# Nanobody swaps against a bacterial DUF3850 protein

The target is a bacterial protein containing a DUF3850 domain, and the sequence used here may be just one domain of it.

Target sequence: MSRQHHYLKCETEYFQAIECGEKKFEFRKNDRNFTEYDMVYLVETVQEIETGRTLPALEIKYILYGPAFGLPEEYCIFNW

The binder is a nanobody (VHH) of 112 residues.

Starting sequence: EVQLVESGGGLVQAGGSLRLSCVASGITISLHLIAWYRQPPGNERDWVATIFEGRLFYADSVKGRFTVSRDNAKNTLYLQMNSLEPEDTATYYCWDLFHNIWGQGTLVTVSS

The target site spans helix residues E13, Y14 and A17, strand residues E26, F27, L64, Y75 and I77, and loop residues E22, K23, F25 and F69 to P72. Numbering runs sequentially along each chain, without an antibody scheme.

All structures and binding effects here are computed predictions, not laboratory measurements. Every swap is made in the binder, and each design is compared with the parent sequence, meaning the best one so far. The first parent is the starting sequence, which has no reliably modelled position on the target.

## Design 1: T28Y, L33S and W95F

Are T28Y, L33S and W95F predicted to make the binder less effective?

Result: Yes, less effective. CDR1 gains an aromatic ring and trades a leucine for a small polar residue, while a CDR3 ring shrinks. Neither version docks reliably, so contacts cannot explain the decline.

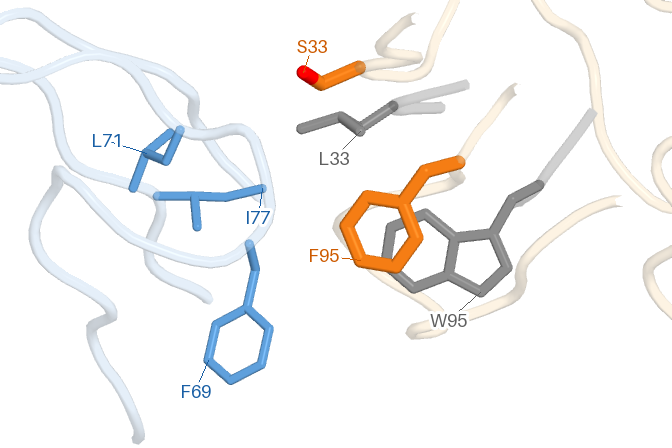
L33S and W95F near target F69, L71 and I77, with old side chains gray, new ones orange and target residues blue. In every panel, a dashed line is a polar contact in that particular model; the discussion ignores those that don't recur across predictions.

## Design 2: E53Y

Does E53Y tend to improve or spoil predicted binding?

Result: It tends to spoil it. This CDR2 swap replaces a negative charge with an aromatic ring. The binder's placement remains uncertain, leaving no structural explanation.

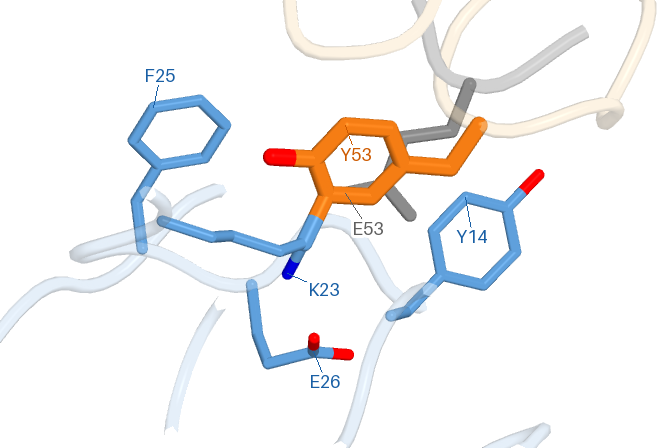
E53Y near target Y14, K23, F25 and E26.

## Design 3: L33W, R55L and F57E

Good or bad for predicted binding: L33W, R55L and F57E?

Result: Bad. CDR1 gains bulk, while CDR2 loses a positive charge and exchanges a ring for an acid. There is still no dependable complex, and the effects cannot be separated.

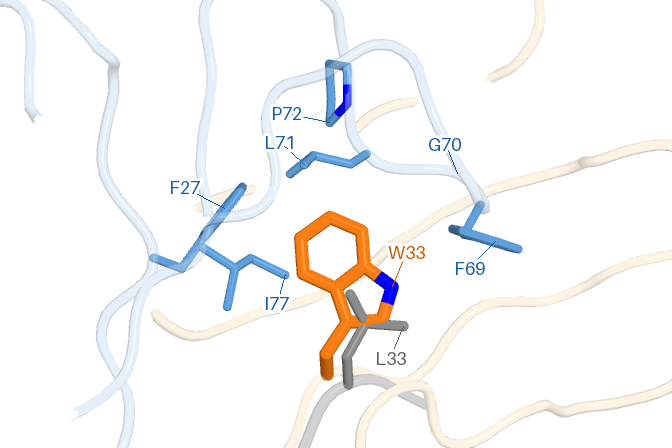
L33W near target F27, F69, G70, L71, P72 and I77.

## Design 4: L31D

What is the predicted effect of L31D on complex formation?

Result: Complex formation is predicted to be disfavoured. A greasy CDR1 side chain becomes a short acid, which is costly to bury, but the docking is too uncertain to confirm that cause. The starting sequence remains the parent.

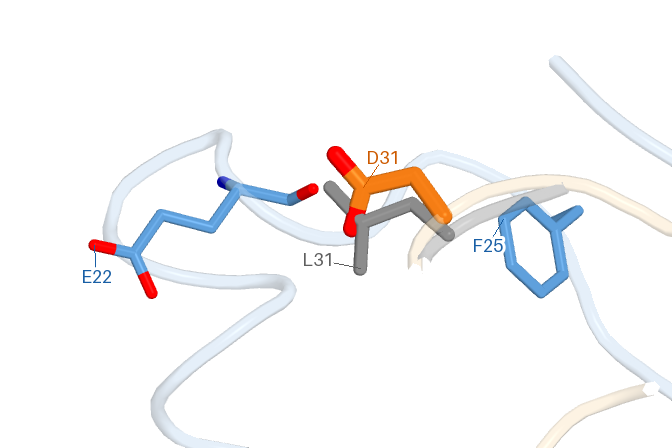
L31D near target E22 and F25, with the old binder laid onto the new pose.

## Design 5: S30R and R55K

If I introduce S30R and R55K, does predicted binding go down?

Result: No, it goes up, and a credible interface emerges. In CDR1, R30 forms a salt bridge with target E13. In CDR2, K55 lies against target F27 and Y75, where lysine's hydrocarbon stem can cover the rings while its charged tip stays in water. Either swap could be responsible, and both enter the parent sequence.

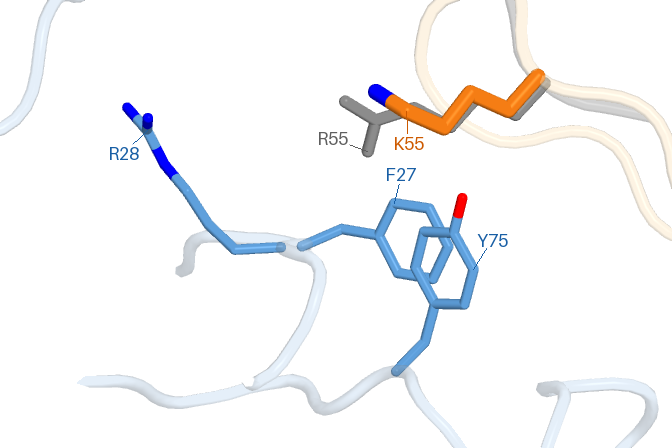
R55K near target F27, R28 and Y75.

## Design 6: R30Y, L31N and F52M

Do R30Y, L31N and F52M render the binder less effective in the model?

Result: Yes, less effective, and its placement becomes uncertain again. In the parent sequence, R30 pairs with target E13, L31 nestles among target Y14, A17, E22 and K23, and CDR2's F52 meets target F25, E26 and F27. Giving up a charge, a greasy side chain and a ring together may leave too little to anchor the binder.

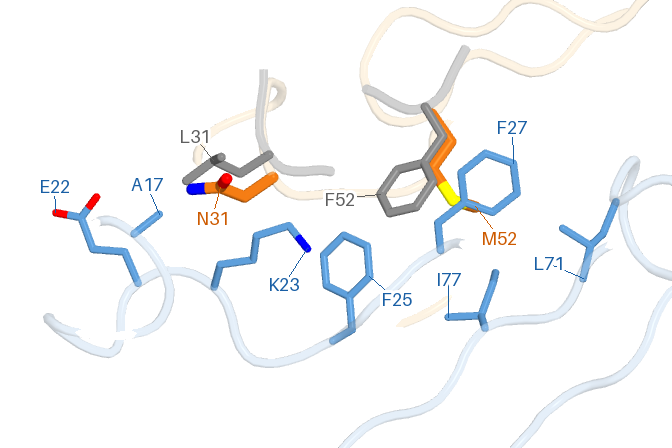
L31N and F52M near target A17, E22, K23, F25, F27, L71 and I77.

## Design 7: T50S

Is T50S expected to improve or spoil binding?

Result: It is expected to improve it. In CDR2, T50 hydrogen-bonds to the backbone of target F69, whereas S50 only grazes target F69 and G70. Elsewhere, binder H32 gains contact with target F25, and binder L33 with target F25 and F27. Binder L31 loses target K23, and binder L97 loses target F69.

Removing a methyl group may let CDR1 settle against the aromatic patch, outweighing the lost bond. T50S joins the parent sequence.

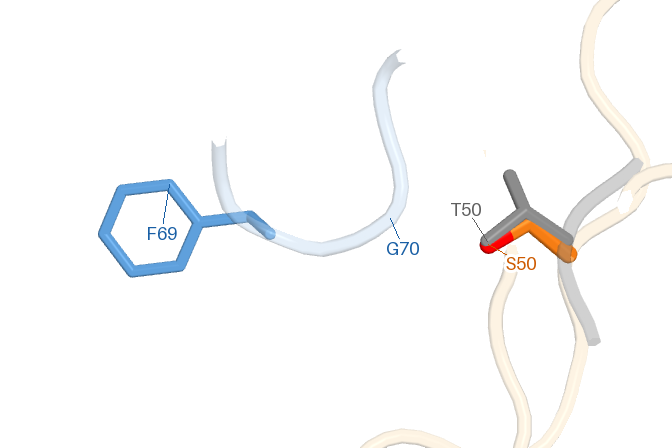
T50S near target F69 and G70.

## Design 8: F52I

Good or bad for modelled binding: F52I?

Result: Bad. The binder's F52 ring spans target F27, G70 and L71, but isoleucine reaches only F27. Binder H32 and L33 also lose their hold on the target's aromatic patch. With serine at binder position 50, the shorter side chain seems to fit less well.

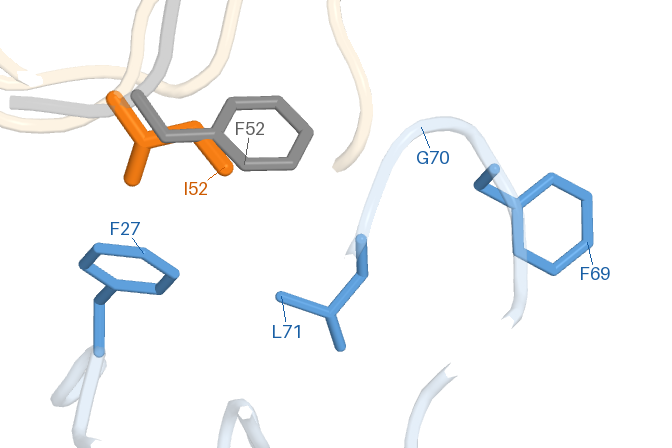
F52I near target F27, F69, G70 and L71.

## Design 9: H32S

How is H32S predicted to affect complex formation?

Result: Complex formation is predicted to be favoured. In CDR1, H32 rests against target F25, while serine makes no lasting contact. Binder S50, however, gains a hydrogen bond to the backbone of target G70. The smaller residue may allow a useful shift, so a contact is not always worth keeping. H32S is carried forward.

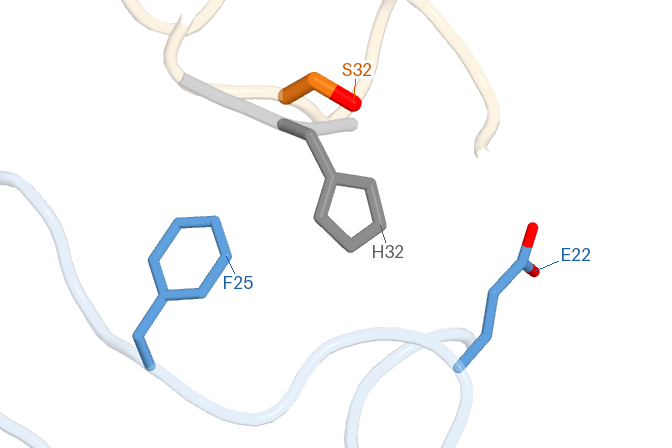
H32S near target E22 and F25.

## Design 10: R30W, F52P and L97I

If I introduce R30W, F52P and L97I, is binding predicted to fall?

Result: Yes, it drops. W30 lies against target E13 and Y14 but cannot make arginine's salt bridge. P52 keeps only target F27, and CDR3 position 97 moves from target I77 to F69.

Binder L31 regains target K23, but the hydrogen bond from binder S50 disappears, and binder L33 and E53 leave target F27. E53 also approaches target E26, a like charge. The disruption is too widespread to assign to one swap.

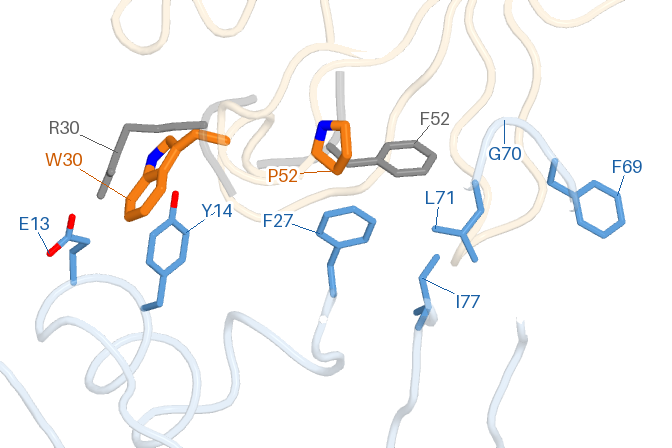
F52P and R30W near target E13, Y14, F27, F69, G70, L71 and I77.

## Design 11: F52I and L56T

Are F52I and L56T predicted to leave the binder less effective?

Result: Yes, less effective. I52 again gives up target G70 and L71, while binder L33 loses target F27 and binder L97 loses target I77. CDR2 position 56 has no consistent contact before or after, so the reduced packing around position 52 is the likelier cause.

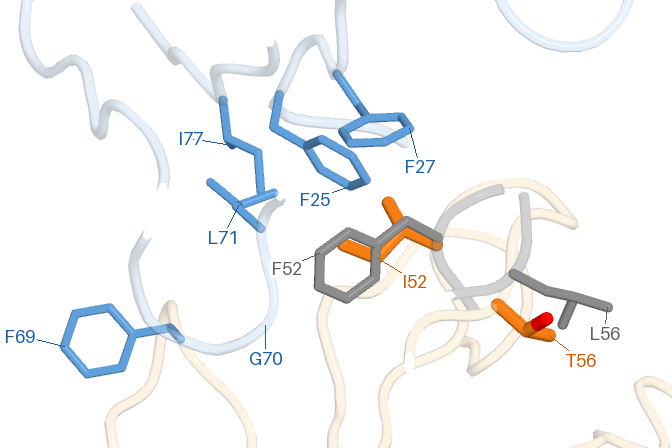
F52I and L56T, with target F25, F27, F69, G70, L71 and I77.

## Design 12: I34M and F52I

Do I34M and F52I tend to improve or spoil computed binding?

Result: They tend to spoil it. CDR1 position 34 stays off the target with either side chain. I52 touches target F25 and F27 but not G70 or L71, and binder S50 presses against target G70. These new contacts apparently do not repay the losses: binder L33 leaves both target rings, and binder T28 loses its hydrogen bond to target E22.

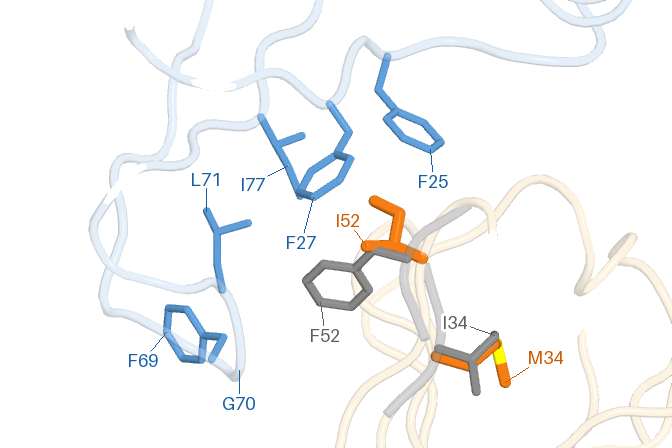
F52I and I34M, with target F25, F27, F69, G70, L71 and I77.

## Design 13: F52I

Good or bad for predicted binding: F52I alone, now that the parent carries S32?

Result: Bad. Isoleucine retains only target F27. Binder L33 leaves target F25 and F27, binder S50 loses its backbone bond, and binder E53 nears the acidic target E26. In this setting, the ring at position 52 appears to support its neighbours' contacts as well as its own.

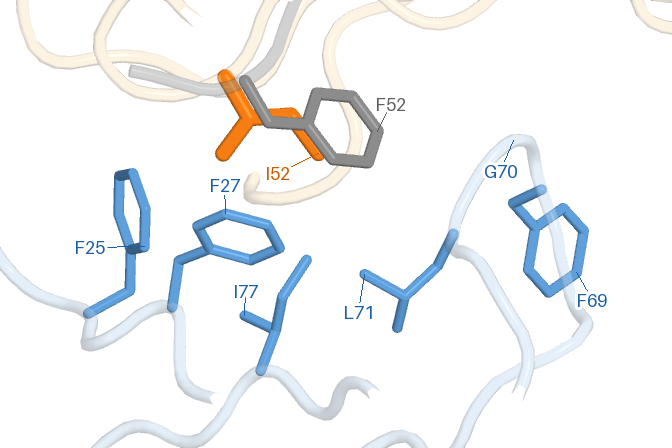
F52I near target F25, F27, F69, G70, L71 and I77.

## Design 14: L33F

What does the model predict for complex formation with L33F?

Result: Complex formation is predicted to be strongly disfavoured. L33 fits against target F25, F27 and I77, while phenylalanine exchanges F25 for L71. Binder F52 loses target G70 and L71, and binder E53 leaves target F27 and approaches target E26. The added ring probably competes with F52 for space. A hydrophobic surface does not necessarily have room for a larger hydrophobic residue.

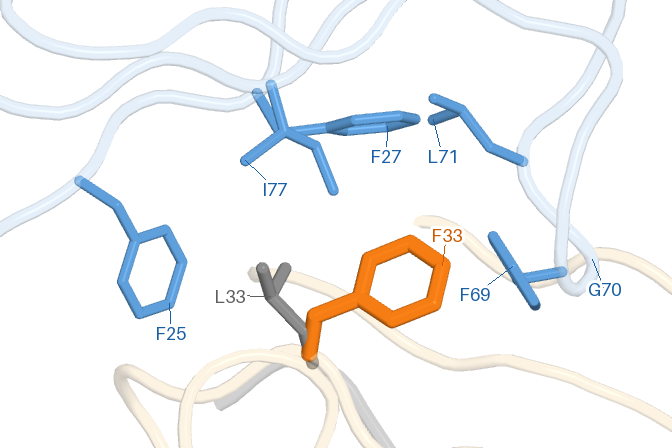
L33F near target F25, F27, F69, G70, L71 and I77.

## Design 15: R30S

If I introduce R30S, does modelled binding go down?

Result: No, it holds about steady. The salt bridge to target E13 disappears, and serine only brushes target Y14. The bridge thus seems dispensable here, perhaps because water competes for the charges. This hints that R55K matters in design 5, although that swap is never tested alone. The parent sequence keeps R30.

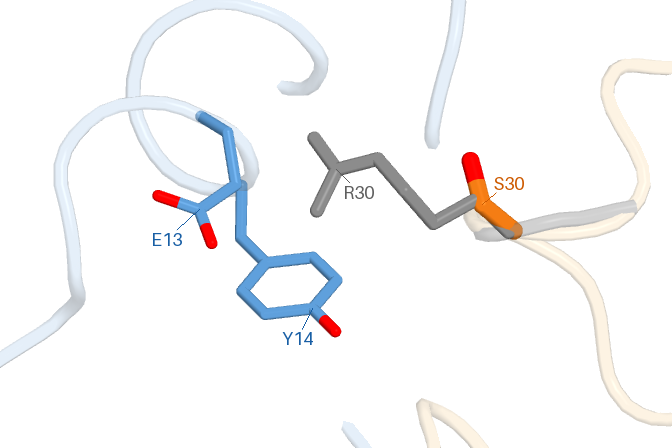
R30S near target E13 and Y14.

## Design 16: L33I and L97I

Do L33I and L97I make the binder less effective in the prediction?

Result: Yes, less effective. I33 keeps target F25 and I77 but loses F27. Position 97 gives up target I77 for a glancing touch on F69, and the backbone bond from binder S50 is lost. Isoleucine is the same size as leucine but branches nearer the backbone, so shape probably matters at one or both positions.

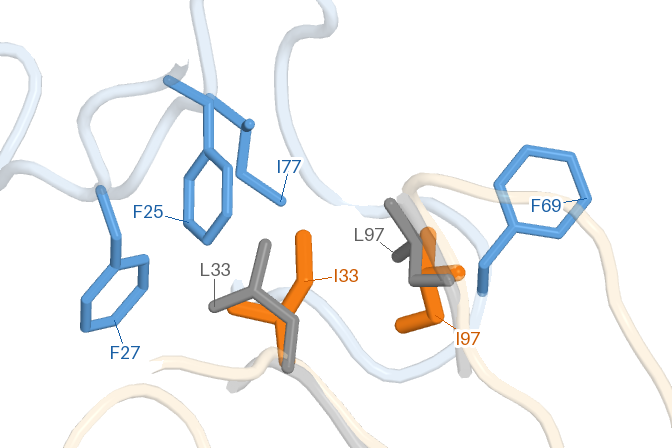
L33I and L97I near target F25, F27, F69 and I77.

## Design 17: E53L and K55V

Are E53L and K55V expected to improve or spoil binding?

Result: They are expected to spoil it. E53 lies against target Y14 and F27 and forms a salt bridge with target K23. Leucine touches all of these and target F25, but cannot pair with the charge. The shorter V55 keeps target F27 and loses Y75, and binder S50 loses its hydrogen bond. Extra greasy contact apparently fails to make up for the lost polar interactions and reach.

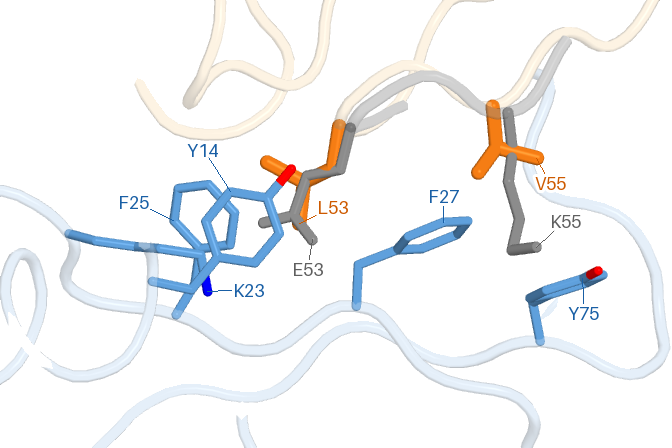
E53L and K55V near target Y14, K23, F25, F27 and Y75.

## Design 18: T28L, L33M and F98L

Good or bad for computed binding: T28L, L33M and F98L?

Result: Very bad. L28 lacks the hydroxyl that lets threonine hydrogen-bond to target E22, and it hardly reaches that residue. M33 keeps target F27 and I77 but loses F25. In CDR3, F98 covers target K24 and F25, while leucine meets only F25. Binder S50 also loses its backbone bond. These losses may add up, but no swap is isolated.

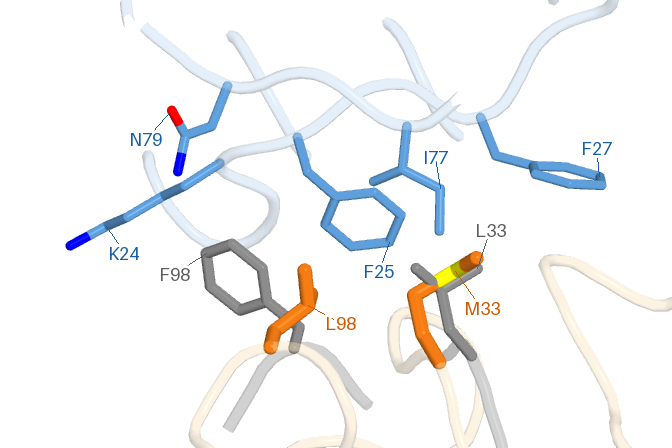
L33M and F98L near target K24, F25, F27, I77 and N79.

## Design 19: I34M, S50T and F52I

How are I34M, S50T and F52I predicted to affect complex formation?

Result: Complex formation is predicted to be favoured, and all three swaps are kept. T50 hydrogen-bonds to the backbone of target F69, replacing serine's bond to G70. I52 leaves target G70 and L71 to lie against F25, F27 and I77. Binder L33 moves from the target rings to L71, which binder F57 also reaches. The gain comes even though binder T28 loses its bond to target E22 and binder E53 nears target E26.

Design 12 differs only in having S50, so threonine makes the difference in this background. Positions 50 and 52 appear coupled, with serine suiting phenylalanine and threonine suiting isoleucine. M34 makes no steady target contact, and its contribution is unresolved.

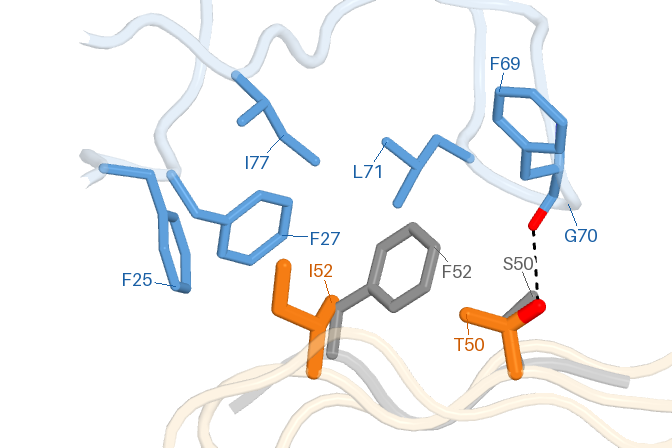
F52I and S50T near target F25, F27, F69, G70, L71 and I77.

## The design as a whole

Design 19 is the best overall. It carries S30R, H32S, I34M, F52I and R55K, with position 50 back at its original threonine. Its predicted binding is far better than that of the starting sequence, although the modelled interface is only moderately confident.

Final sequence: EVQLVESGGGLVQAGGSLRLSCVASGITIRLSLMAWYRQPPGNERDWVATIIEGKLFYADSVKGRFTVSRDNAKNTLYLQMNSLEPEDTATYYCWDLFHNIWGQGTLVTVSS

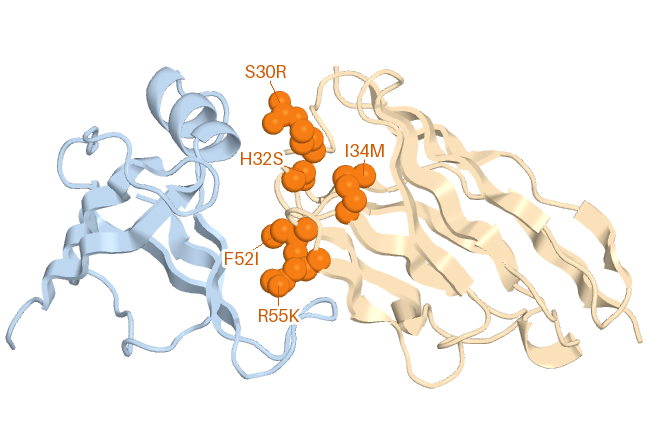
The final complex, with the target pale blue, the binder pale orange and side chains that differ from the start as orange spheres.

## What this target wants

The predictions favour close hydrophobic coverage of target F25, F27, F69, L71, Y75 and I77. CDR2 supplies much of it through I52, the long stem of K55 and the ring of F57. In CDR3, W95 and L97 meet target F69, and F98 covers target F25 and I77. Framework W47 lies against target G70.

In CDR1, the models favour leucine at 31, against target Y14 and A17, leucine at 33, and a small serine at 32. Binder position 50 offers a hydroxyl to the backbone of the target's F69–G70 loop and is best chosen together with position 52. The preferred design also keeps an acid at binder position 53 opposite target K23, whereas the R30 bridge to target E13 looks optional.

The predictions argue most clearly against phenylalanine at binder position 33 alongside F52, and against isoleucine at 52 alongside S50. Polar replacements for L31 and nonpolar replacements for E53 also fare poorly, though that evidence comes from combined swaps or uncertain complexes.